Mutating a nanobody against a peptidylprolyl isomerase

The starting design is a nanobody (VHH): QVQLQESGGGLVQPGSSLRLSCAASGFTGEFLYSAWVRQAPGKGPEWVSSINDKGGETWYATSVKGRFSISRDNPSKTLYLQMNSLRPEDSAVYYCARTDNGLPRDGFEYRGQGTQVTVSS

Its target is a peptidylprolyl isomerase: MSQVEIQRITPGDGKTFPKTGDLVSIHYVGTLENGKKFDSSRDRGKPFQTNIGVGQVIKGWDEAIPKLSLGEVARLTIPGPLAYGSRGFPGLIPPNATLIFEVELLGIN

This is the structural model for those sequences.
């Protein structure tokens, strides 16, 4: 069974975790396994916001982000089945690609 | 209400060029990813081209690479597809799809009604 690997980089508060449906604010940098950056909210200068745990974003985020506490920086290694699977994201993410995200959980609600 | 509207299709001869446009209305944010997808009668959707938020990265299906060029104008929120050296197999309804989600699970949430391109002698 595929799982997201979480490598903790900077601890968060250890107490405040996103719940299903919470609006999270996150800076992220996404790369392929070969190191090629495919997206970055930091390059846009604005955190990305989404409701977590409800299917708005890839499964790997919905599973991993709730395990981070407020302020945490972590590296997520998300296998293809929990990302874009065999379809990929045409032009950007190849089929079955593992995605690597460095994420910072900036806010919850 | 966000609406995307494609235009610029038509009936043309092989070897012709067309420029498709996709106008957005009712949207106040910024699109992060944009794509053109085409669908011929009796076939599933076929991805044609994609472009990132600033236009610095573009991607093309092998069947159109070298002939089609995607671009965007961010101030007007307009997406374009320049189609050169058109072939009969390019005949399809062309749809634009755009998203303001960096990690969409189920594809792009904004899609237009499509514009018909027909290439025949």
């Amino acid at each position: 069974m595929s799982q997201v690997e979480i490598q903790r980089i900077t601890p968060g508060d250890g107490k405040t975790f996103p719940k299903t449906g919470d609006l999270v604010s996150i800076h992220y940098v996404g790369t392929l396994e070969n190191g090629k950056k495919f997206d970055s909210s930091r390059d846009r200068g604005k955190p990305f916001q989404t409701n977590i745990g409800v299917g708005q974003v890839i499964k790997g985020w919905d599973e991993a982000i709730p395990k981070l506490s407020l302020g945490e920086v972590a590296r997520l290694t998300i296998p293809g089945p929990l990302a874009y699977g065999s379809r990929g994201f045409p032009g950007l993410i190849p089929p079955n690609a593992t995605l690597i995200f460095e994420v910072e959980l900036l806010g919850i609600n | 209400q966000v609406q995307l509207q494609e235009s610029g299709g038509g009936l043309v001869q092989p070897g012709s060029s067309l420029r498709l446009s996709c106008a957005a209305s009712g949207f106040t944010g910024e699109f992060l990813y944009s794509a053109w997808v085409r669908q011929a009668p009796g076939k599933g959707p076929e991805w044609v081209s994609s472009i990132n938020d600033k236009g610095g990265e573009t991607w093309y299906a092998t069947s159109v690479k070298g002939r089609f060029s995607i671009s965007r104008d961010n101030p007007s929120k307009t997406l374009y597809l320049q189609m050169n050296s058109l072939r009969p197999e390019d005949s399809a309804v062309y749809y634009c799809a755009r998203t303001d989600n960096g990690l969409p699970r189920d594809g792009f949430e904004y899609r237009g009604q499509g514009t018909q391109v027909t290439v025949s002698s």

Every structure and binding outcome here is computed, not measured. Numbering runs sequentially along each chain and follows no antibody scheme.

The binder's CDR3 loop sets Leu103 in a hydrophobic pocket formed by target Val57, Trp61 and Phe101. Binder Tyr33, Trp47 and Trp59 lie against the target loop from Phe89 to Leu92. Each mutant is made from the running best, initially this design, and all contacts described cross the interface.

Mutant 1. Binder Leu32 rests on target Arg44, and Phe108 on target Phe89. Claim: L32Y+F108S and the running best are predicted to bind about equally. True or false? Result: False; predicted binding is worse. The mutant has no reliable pose, so neither mutation can be singled out.

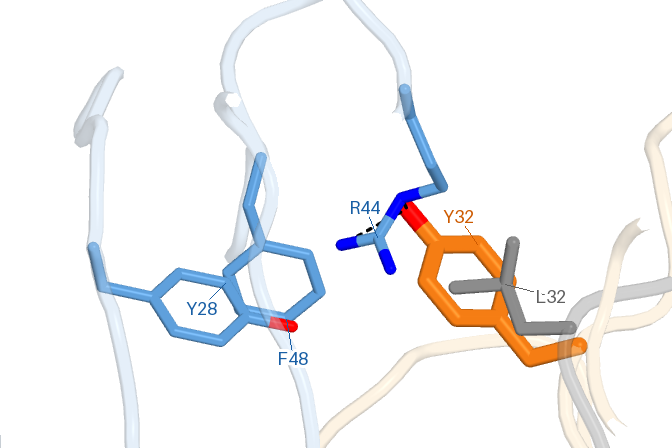
L32Y near target Tyr28, Arg44 and Phe48, with the old side chain gray, the new one orange and target residues blue. Dashes in these pictures mark polar contacts in a single prediction; a bond that most other predictions lack is treated as absent in the text.

Mutant 2. Binder Tyr33 hydrogen-bonds to target Asp39 and touches Phe89 and Leu92, while Arg105 lies along target Val57 to Lys59 and pairs with Asp62. Does Y33P+R105D weaken binding? Result: Yes, the prediction is far weaker, with no clear placement. Losing an aromatic ring and bringing an acid near target Asp62 could both contribute.

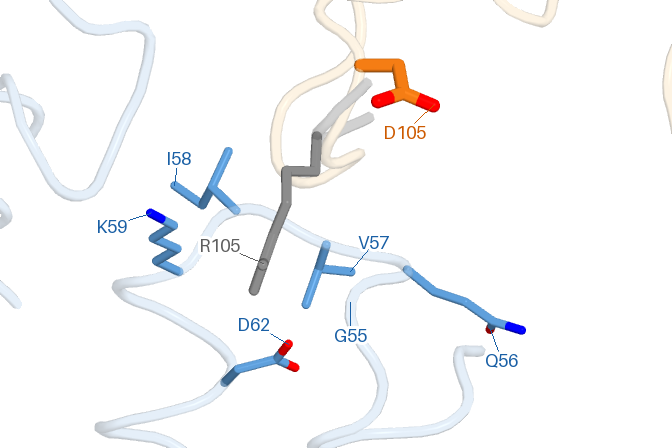
R105D with target Val57, Ile58, Lys59 and Asp62.

Mutant 3. Binder Leu32 touches target Arg44, while binder Asn52 and Thr99 have no steady partners. Which binds more strongly, L32Y+N52L+T99R or the running best? Result: The mutant is predicted to be stronger and becomes the running best. Tyr32 hydrogen-bonds to target Asp39, Leu52 meets target Leu92, and Arg99 lies on target Phe89, though near the like charge of Arg87. The pose shifts: binder Pro104 takes over the pocket and the backbone bond to target Ile58, and binder Leu103 moves toward target Phe89. Wider coverage of the target loop may explain the gain, but no mutation is tested alone.

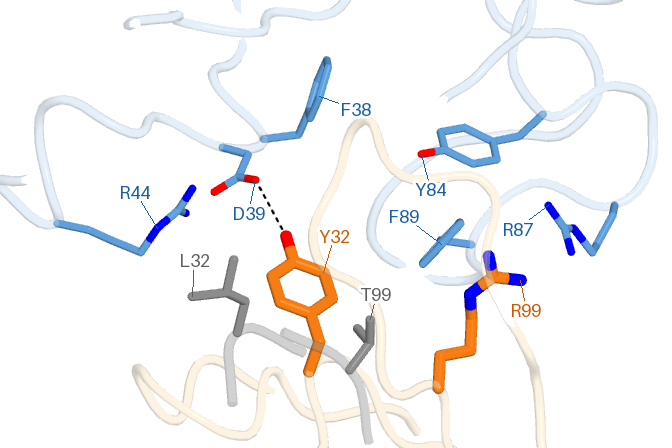
L32Y and T99R with target Asp39, Arg44, Arg87 and Phe89.

Mutant 4. Binder Asp53 makes no lasting contact, and Pro104 sits among target Tyr28, Phe48, Trp61 and Phe101. Up, down, or flat: binding after D53W+P104N? Result: Down sharply in the prediction, with no settled pose. In this loop context, a polar amide may be a poor occupant of the aromatic pocket, though the added tryptophan could also matter.

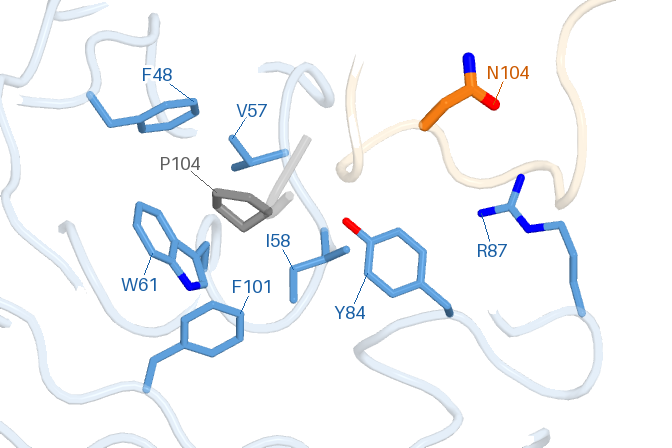
P104N, laid onto the earlier pose, with target Phe48, Trp61 and Phe101.

Mutant 5. Binder Tyr33 and Arg99 both touch target Phe89, and Asp106 forms a salt bridge with target Arg87. Claim: Y33N+R99N+D106I leaves predicted binding about the same. True or false? Result: False; it is computed to be far worse. No dependable pose emerges, perhaps because packing on the target loop and a charge pair go together.

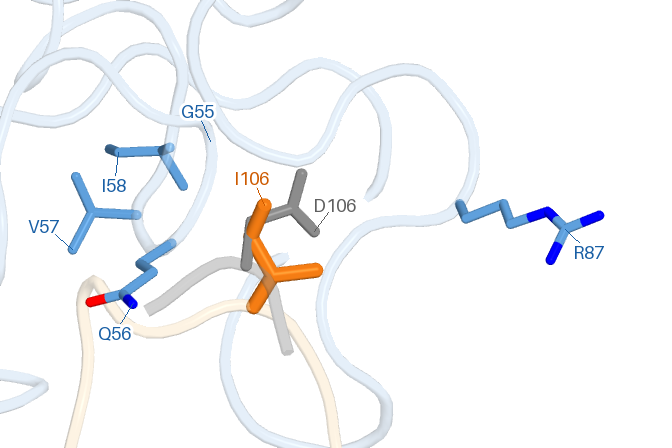
D106I with target Gln56, Val57, Ile58 and Arg87.

Mutant 6. Binder Trp59 covers target Gly91 and Leu92, and Arg105 lies on target Phe48. They also hydrogen-bond to the target backbone, at Gly91 and Gln49 respectively. Does W59N+R105V weaken binding? Result: Yes, predicted binding drops greatly and the pose is uncertain. The shorter side chains may fail to reach those partners.

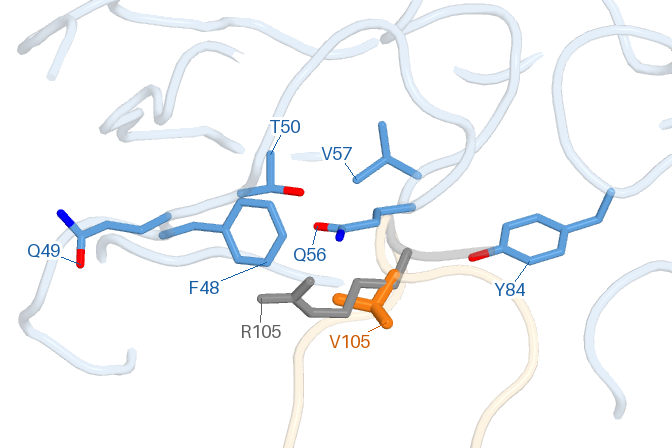
R105V with target Phe48, Gln49 and Thr50.

Mutant 7. Binder Tyr33 hydrogen-bonds to the backbone of target Pro90, and binder Pro104 fills the pocket. Rank Y33F+P104M against the running best: which binds more strongly? Result: The running best, by a wide predicted margin. The mutant cannot be placed reliably. Phenylalanine lacks tyrosine's hydroxyl and methionine frees a backbone that proline constrained, so either might be costly.

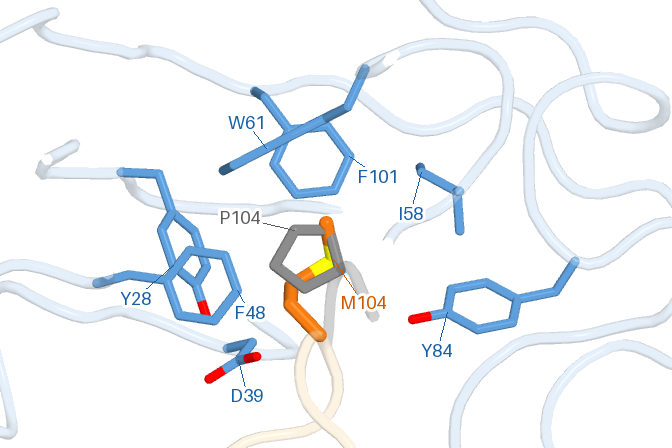
P104M with target Tyr28, Phe48, Trp61 and Phe101.

Mutant 8. Binder Arg99 leans on target Phe89, Pro104 bonds to the backbone of target Ile58, and Glu109 grazes target Arg87. Up, down, or flat: binding after R99P+P104N+E109Q? Result: Far down, as modelled, without a trustworthy pose. Removing one proline and adding another may reshape CDR3.

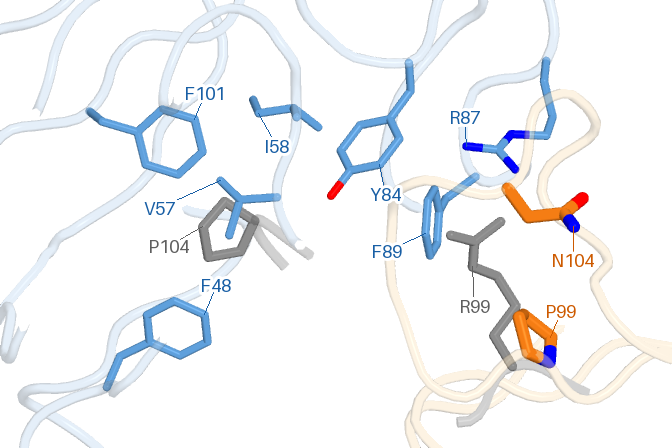
P104N and R99P, laid onto the earlier pose, with target Phe48, Tyr84, Arg87 and Phe89.

Mutant 9. Binder Pro104 occupies the pocket, while Asp106 touches target Val57 and Ile58 and pairs with Arg87. Claim: P104E+D106L is expected to bind about as well as the running best. True or false? Result: False; the prediction is far worse and gives no firm pose. A likely cost is adding a charge at the hydrophobic pocket while removing one that had a partner.

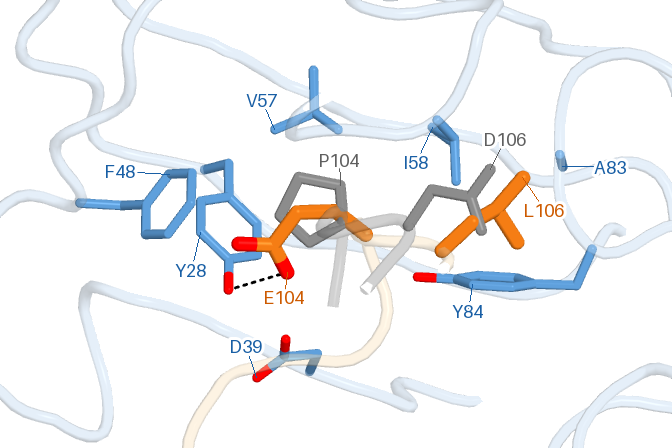
P104E and D106L with target Tyr28, Phe48, Val57 and Ile58.

Mutant 10. Binder Tyr32 hydrogen-bonds to target Asp39, and Tyr33 lies against target Phe89 and Leu92. Does Y32R+Y33M weaken binding? Result: Yes, severely in the prediction, leaving the placement unresolved. Arginine could in principle pair with target Asp39, but two flexible chains may not replace the packing of two rings.

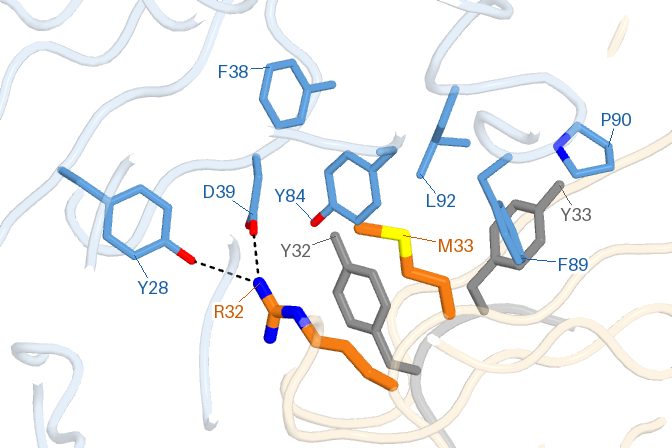
Y32R and Y33M with target Asp39, Phe89, Pro90 and Leu92.

Mutant 11. Binder Tyr32, Ser50 and Arg105 hydrogen-bond to target Asp39, the Pro90 backbone and the Gln49 backbone, respectively. Which binds more strongly, Y32H+S50V+R105M or the running best? Result: The running best is predicted to be stronger. His32 turns to target Arg44, Val50 only brushes target Pro90, and Met105 stays on target Phe48. All three hydrogen bonds are gone, as is the one from binder Trp59 to target Gly91, which plausibly explains the decline.

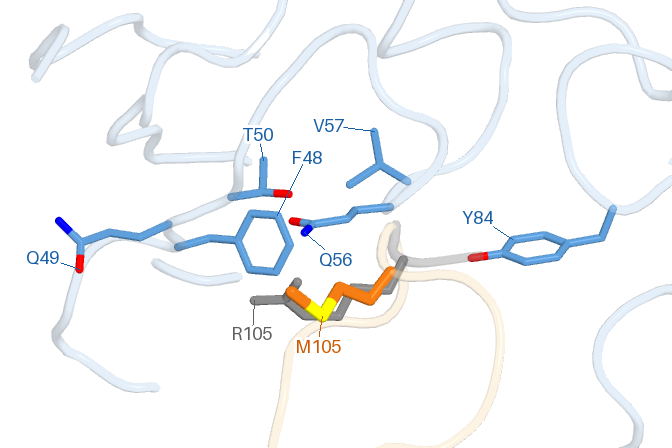
R105M with target Phe48, Gln49 and Thr50.

Mutant 12. Binder Arg99 touches target Phe89, Leu103 lies in a patch including target Phe38, Phe89 and Ile93, and binder Pro104 holds the pocket. Up, down, or flat: binding after R99G+L103I+P104Y? Result: Down, according to the prediction. Ile103 takes the pocket, Tyr104 rests on target Phe48 and Val57, and Gly99 has no steady contact. With the pocket still filled, the cost may lie in reduced packing on target Phe89 and the lost bond from binder Tyr32 to target Asp39.

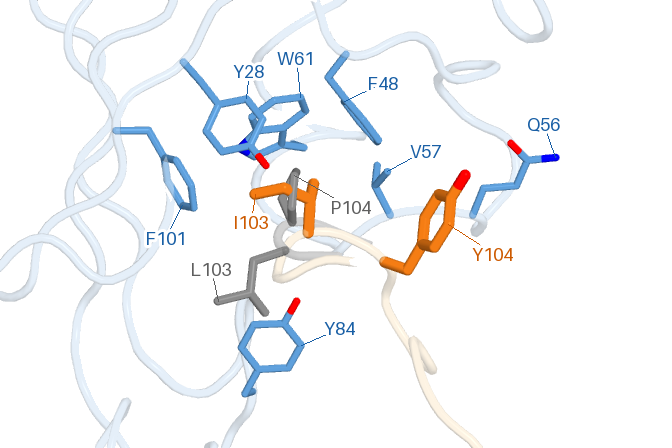
L103I and P104Y with target Phe48, Val57, Trp61 and Tyr84.

Mutant 13. Binder Tyr33 and Arg99 share target Phe89, and the tyrosine also reaches Pro90 and Leu92. Claim: Y33T+R99N matches the running best in predicted binding. True or false? Result: False; modelled binding is far worse, with no convincing pose. Small polar side chains probably cover this hydrophobic loop poorly.

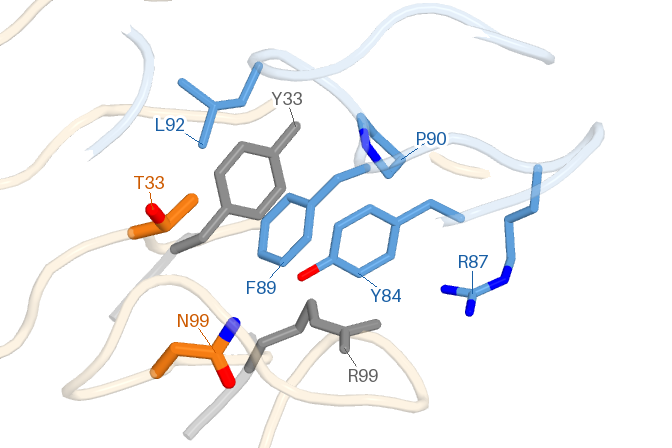
Y33T and R99N with target Phe89, Pro90 and Leu92.

Mutant 14. Binder Asp53 lacks a steady partner, while Pro104 contacts the target's aromatic pocket and Ile58 backbone. Does D53G+P104N weaken binding? Result: Yes, the computed loss is large, and no pose is secure. The resemblance to mutant 4 suggests that asparagine suits this version of CDR3 poorly, although both mutants also lose Asp53.

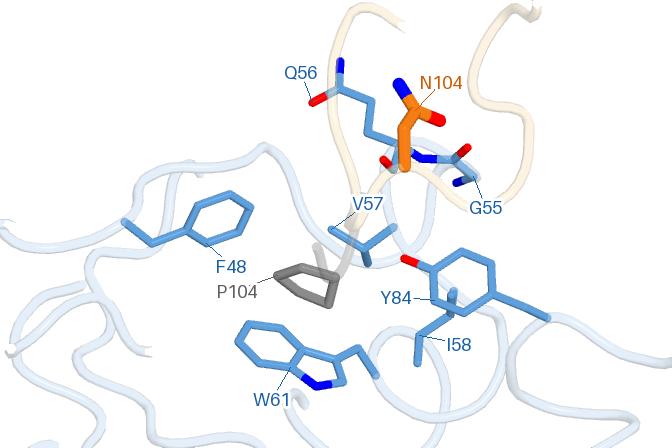
P104N, laid onto the earlier pose, with target Phe48, Gln56, Ile58 and Trp61.

Mutant 15. Binder Arg99 meets target Phe89, Pro104 sits in the target's pocket, and Asp106 pairs with target Arg87. Rank R99S+P104N+D106G against the running best: which binds more strongly? Result: The running best is predicted to be far stronger. The mutant finds no definite position, possibly because three CDR3 contact points change at once.

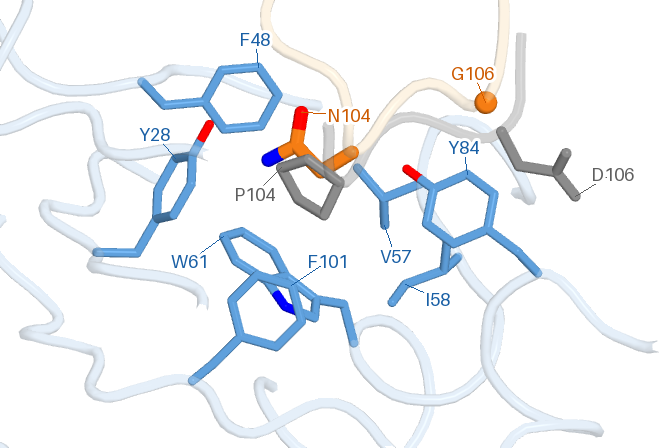
P104N and D106G with target Tyr28, Phe48, Val57 and Ile58.

Mutant 16. Binder Tyr32 hydrogen-bonds to target Asp39, and Ser50 to the backbone of target Pro90. Up, down, or flat: binding after Y32F+S50D? Result: Predicted binding goes down. Phe32 still touches target Asp39 but makes no hydrogen bond, and Asp50 only skims target Pro90 and Gly91. Binder Trp59 also loses its bond to target Gly91. The two missing hydroxyls are a likely cause.

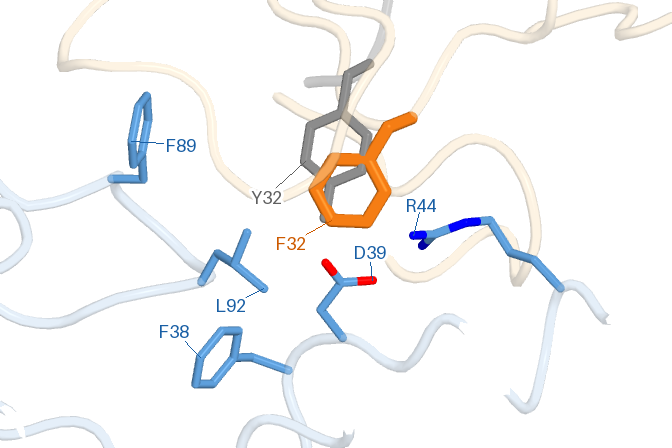
Y32F with target Phe38, Asp39 and Arg44.

Mutant 17. Binder Tyr32 engages target Asp39, and Arg99 lies on target Phe89 near Arg87. Claim: Y32L+R99S and the running best are modelled to bind about equally. True or false? Result: False; the mutant is predicted to bind worse. Leu32 returns to target Arg44, Ser99 makes no stable contact, and binder Arg105 and Asp106 lose bonds to the target backbone. Relieving the like-charge approach apparently does not repay these losses.

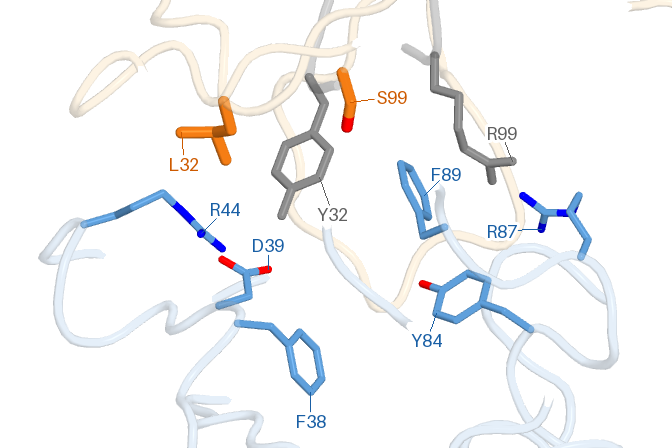
Y32L and R99S with target Asp39, Arg44, Arg87 and Phe89.

Mutant 18. Binder Ser50 and Arg105 bond to the target backbone at Pro90 and Gln49, and binder Pro104 fills the pocket. Does S50W+P104V+R105Q weaken binding? Result: No, predicted binding looks about the same, and the running best stays. Val104 keeps the pocket contacts, Trp50 keeps the bond to target Pro90 while covering Phe89, Gly91 and Leu92, and Gln105 touches target Phe48. Valine seems an adequate nonpolar substitute, and the tryptophan's gains may be offset by binder Tyr33 losing target Phe89 and Pro90.

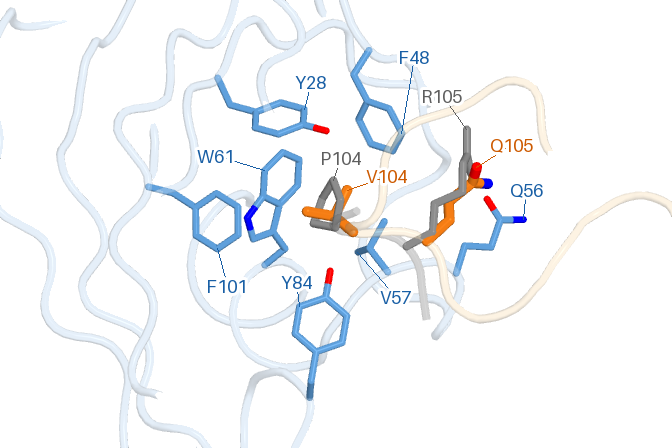
P104V and R105Q with target Tyr28, Phe48, Trp61 and Phe101.

Mutant 19. Binder Gly102 has no steady contact, while Pro104 holds the pocket and bonds to target Ile58. Which binds more strongly, G102M+P104N or the running best? Result: The mutant is predicted to be far stronger and becomes the running best. Met102 settles against target Phe38, Asp39, Phe89, Leu92 and Ile93, its backbone bonding to Asp39 and Tyr84. Binder Leu103 returns to the pocket, while Asn104 touches target Phe48 and hydrogen-bonds to Tyr84 and the Gln56 backbone. Since every other mutant carrying P104N fares far worse, methionine probably anchors a loop arrangement that gives the asparagine polar partners. G102M is not tested alone, so the gain belongs to the pair.

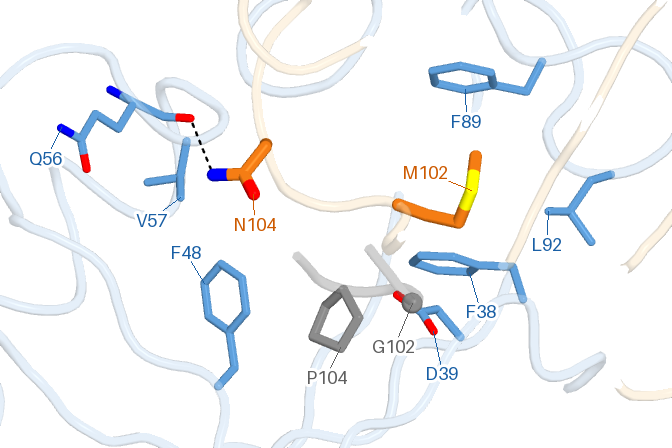
P104N and G102M, with the old binder laid onto the new pose, near target Phe38, Asp39, Phe48, Gln56 and Phe89.

The overall best is mutant 19, which carries L32Y+N52L+T99R+G102M+P104N: QVQLQESGGGLVQPGSSLRLSCAASGFTGEFYYSAWVRQAPGKGPEWVSSILDKGGETWYATSVKGRFSISRDNPSKTLYLQMNSLRPEDSAVYYCARRDNMLNRDGFEYRGQGTQVTVSS

It is predicted to bind far better than the starting design, with moderate confidence in the modelled interface.

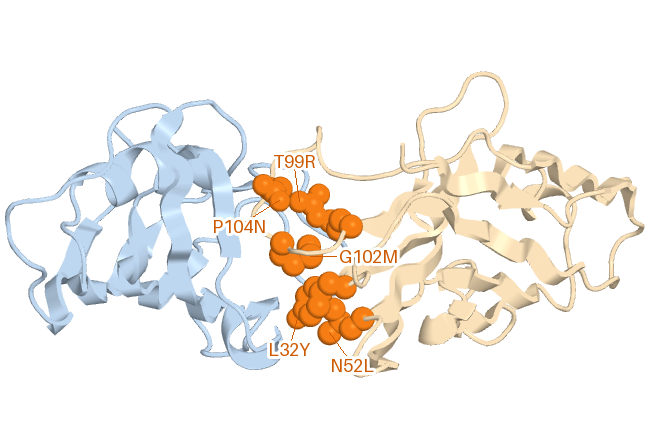
The whole final complex, with the target pale blue, the binder pale orange and side chains that differ from the start as orange spheres.

What does this target want from a binder? The predictions favor nonpolar CDR3 side chains in two neighbouring sites: binder Leu103 in the pocket of target Tyr28, Phe48, Trp61 and Phe101, and binder Met102 against target Phe38, Phe89, Leu92 and Ile93. Hydrogen bonds from the CDR3 backbone to target Asp39, Gln56, Ile58 and Tyr84 accompany this packing. Binder position 104 depends on context: proline or valine suits it when it occupies the pocket, and asparagine is favored only alongside Met102.

Around this core, the predictions favor large side chains on the target loop from Phe89 to Leu92, supplied by binder Tyr33, Leu52, Trp59 and Arg99. They also favor a hydrogen-bonding tyrosine at binder position 32, and acids at 106 and 109 facing target Arg87.

They disfavor putting a charge at the pocket, shrinking the side chains on the target loop, and removing hydrogen bonds at the rim. Every mutant that replaces binder Tyr33 or Asp106 is predicted to bind far worse, although each carries other mutations, so keeping those two is prudent without being a proven requirement.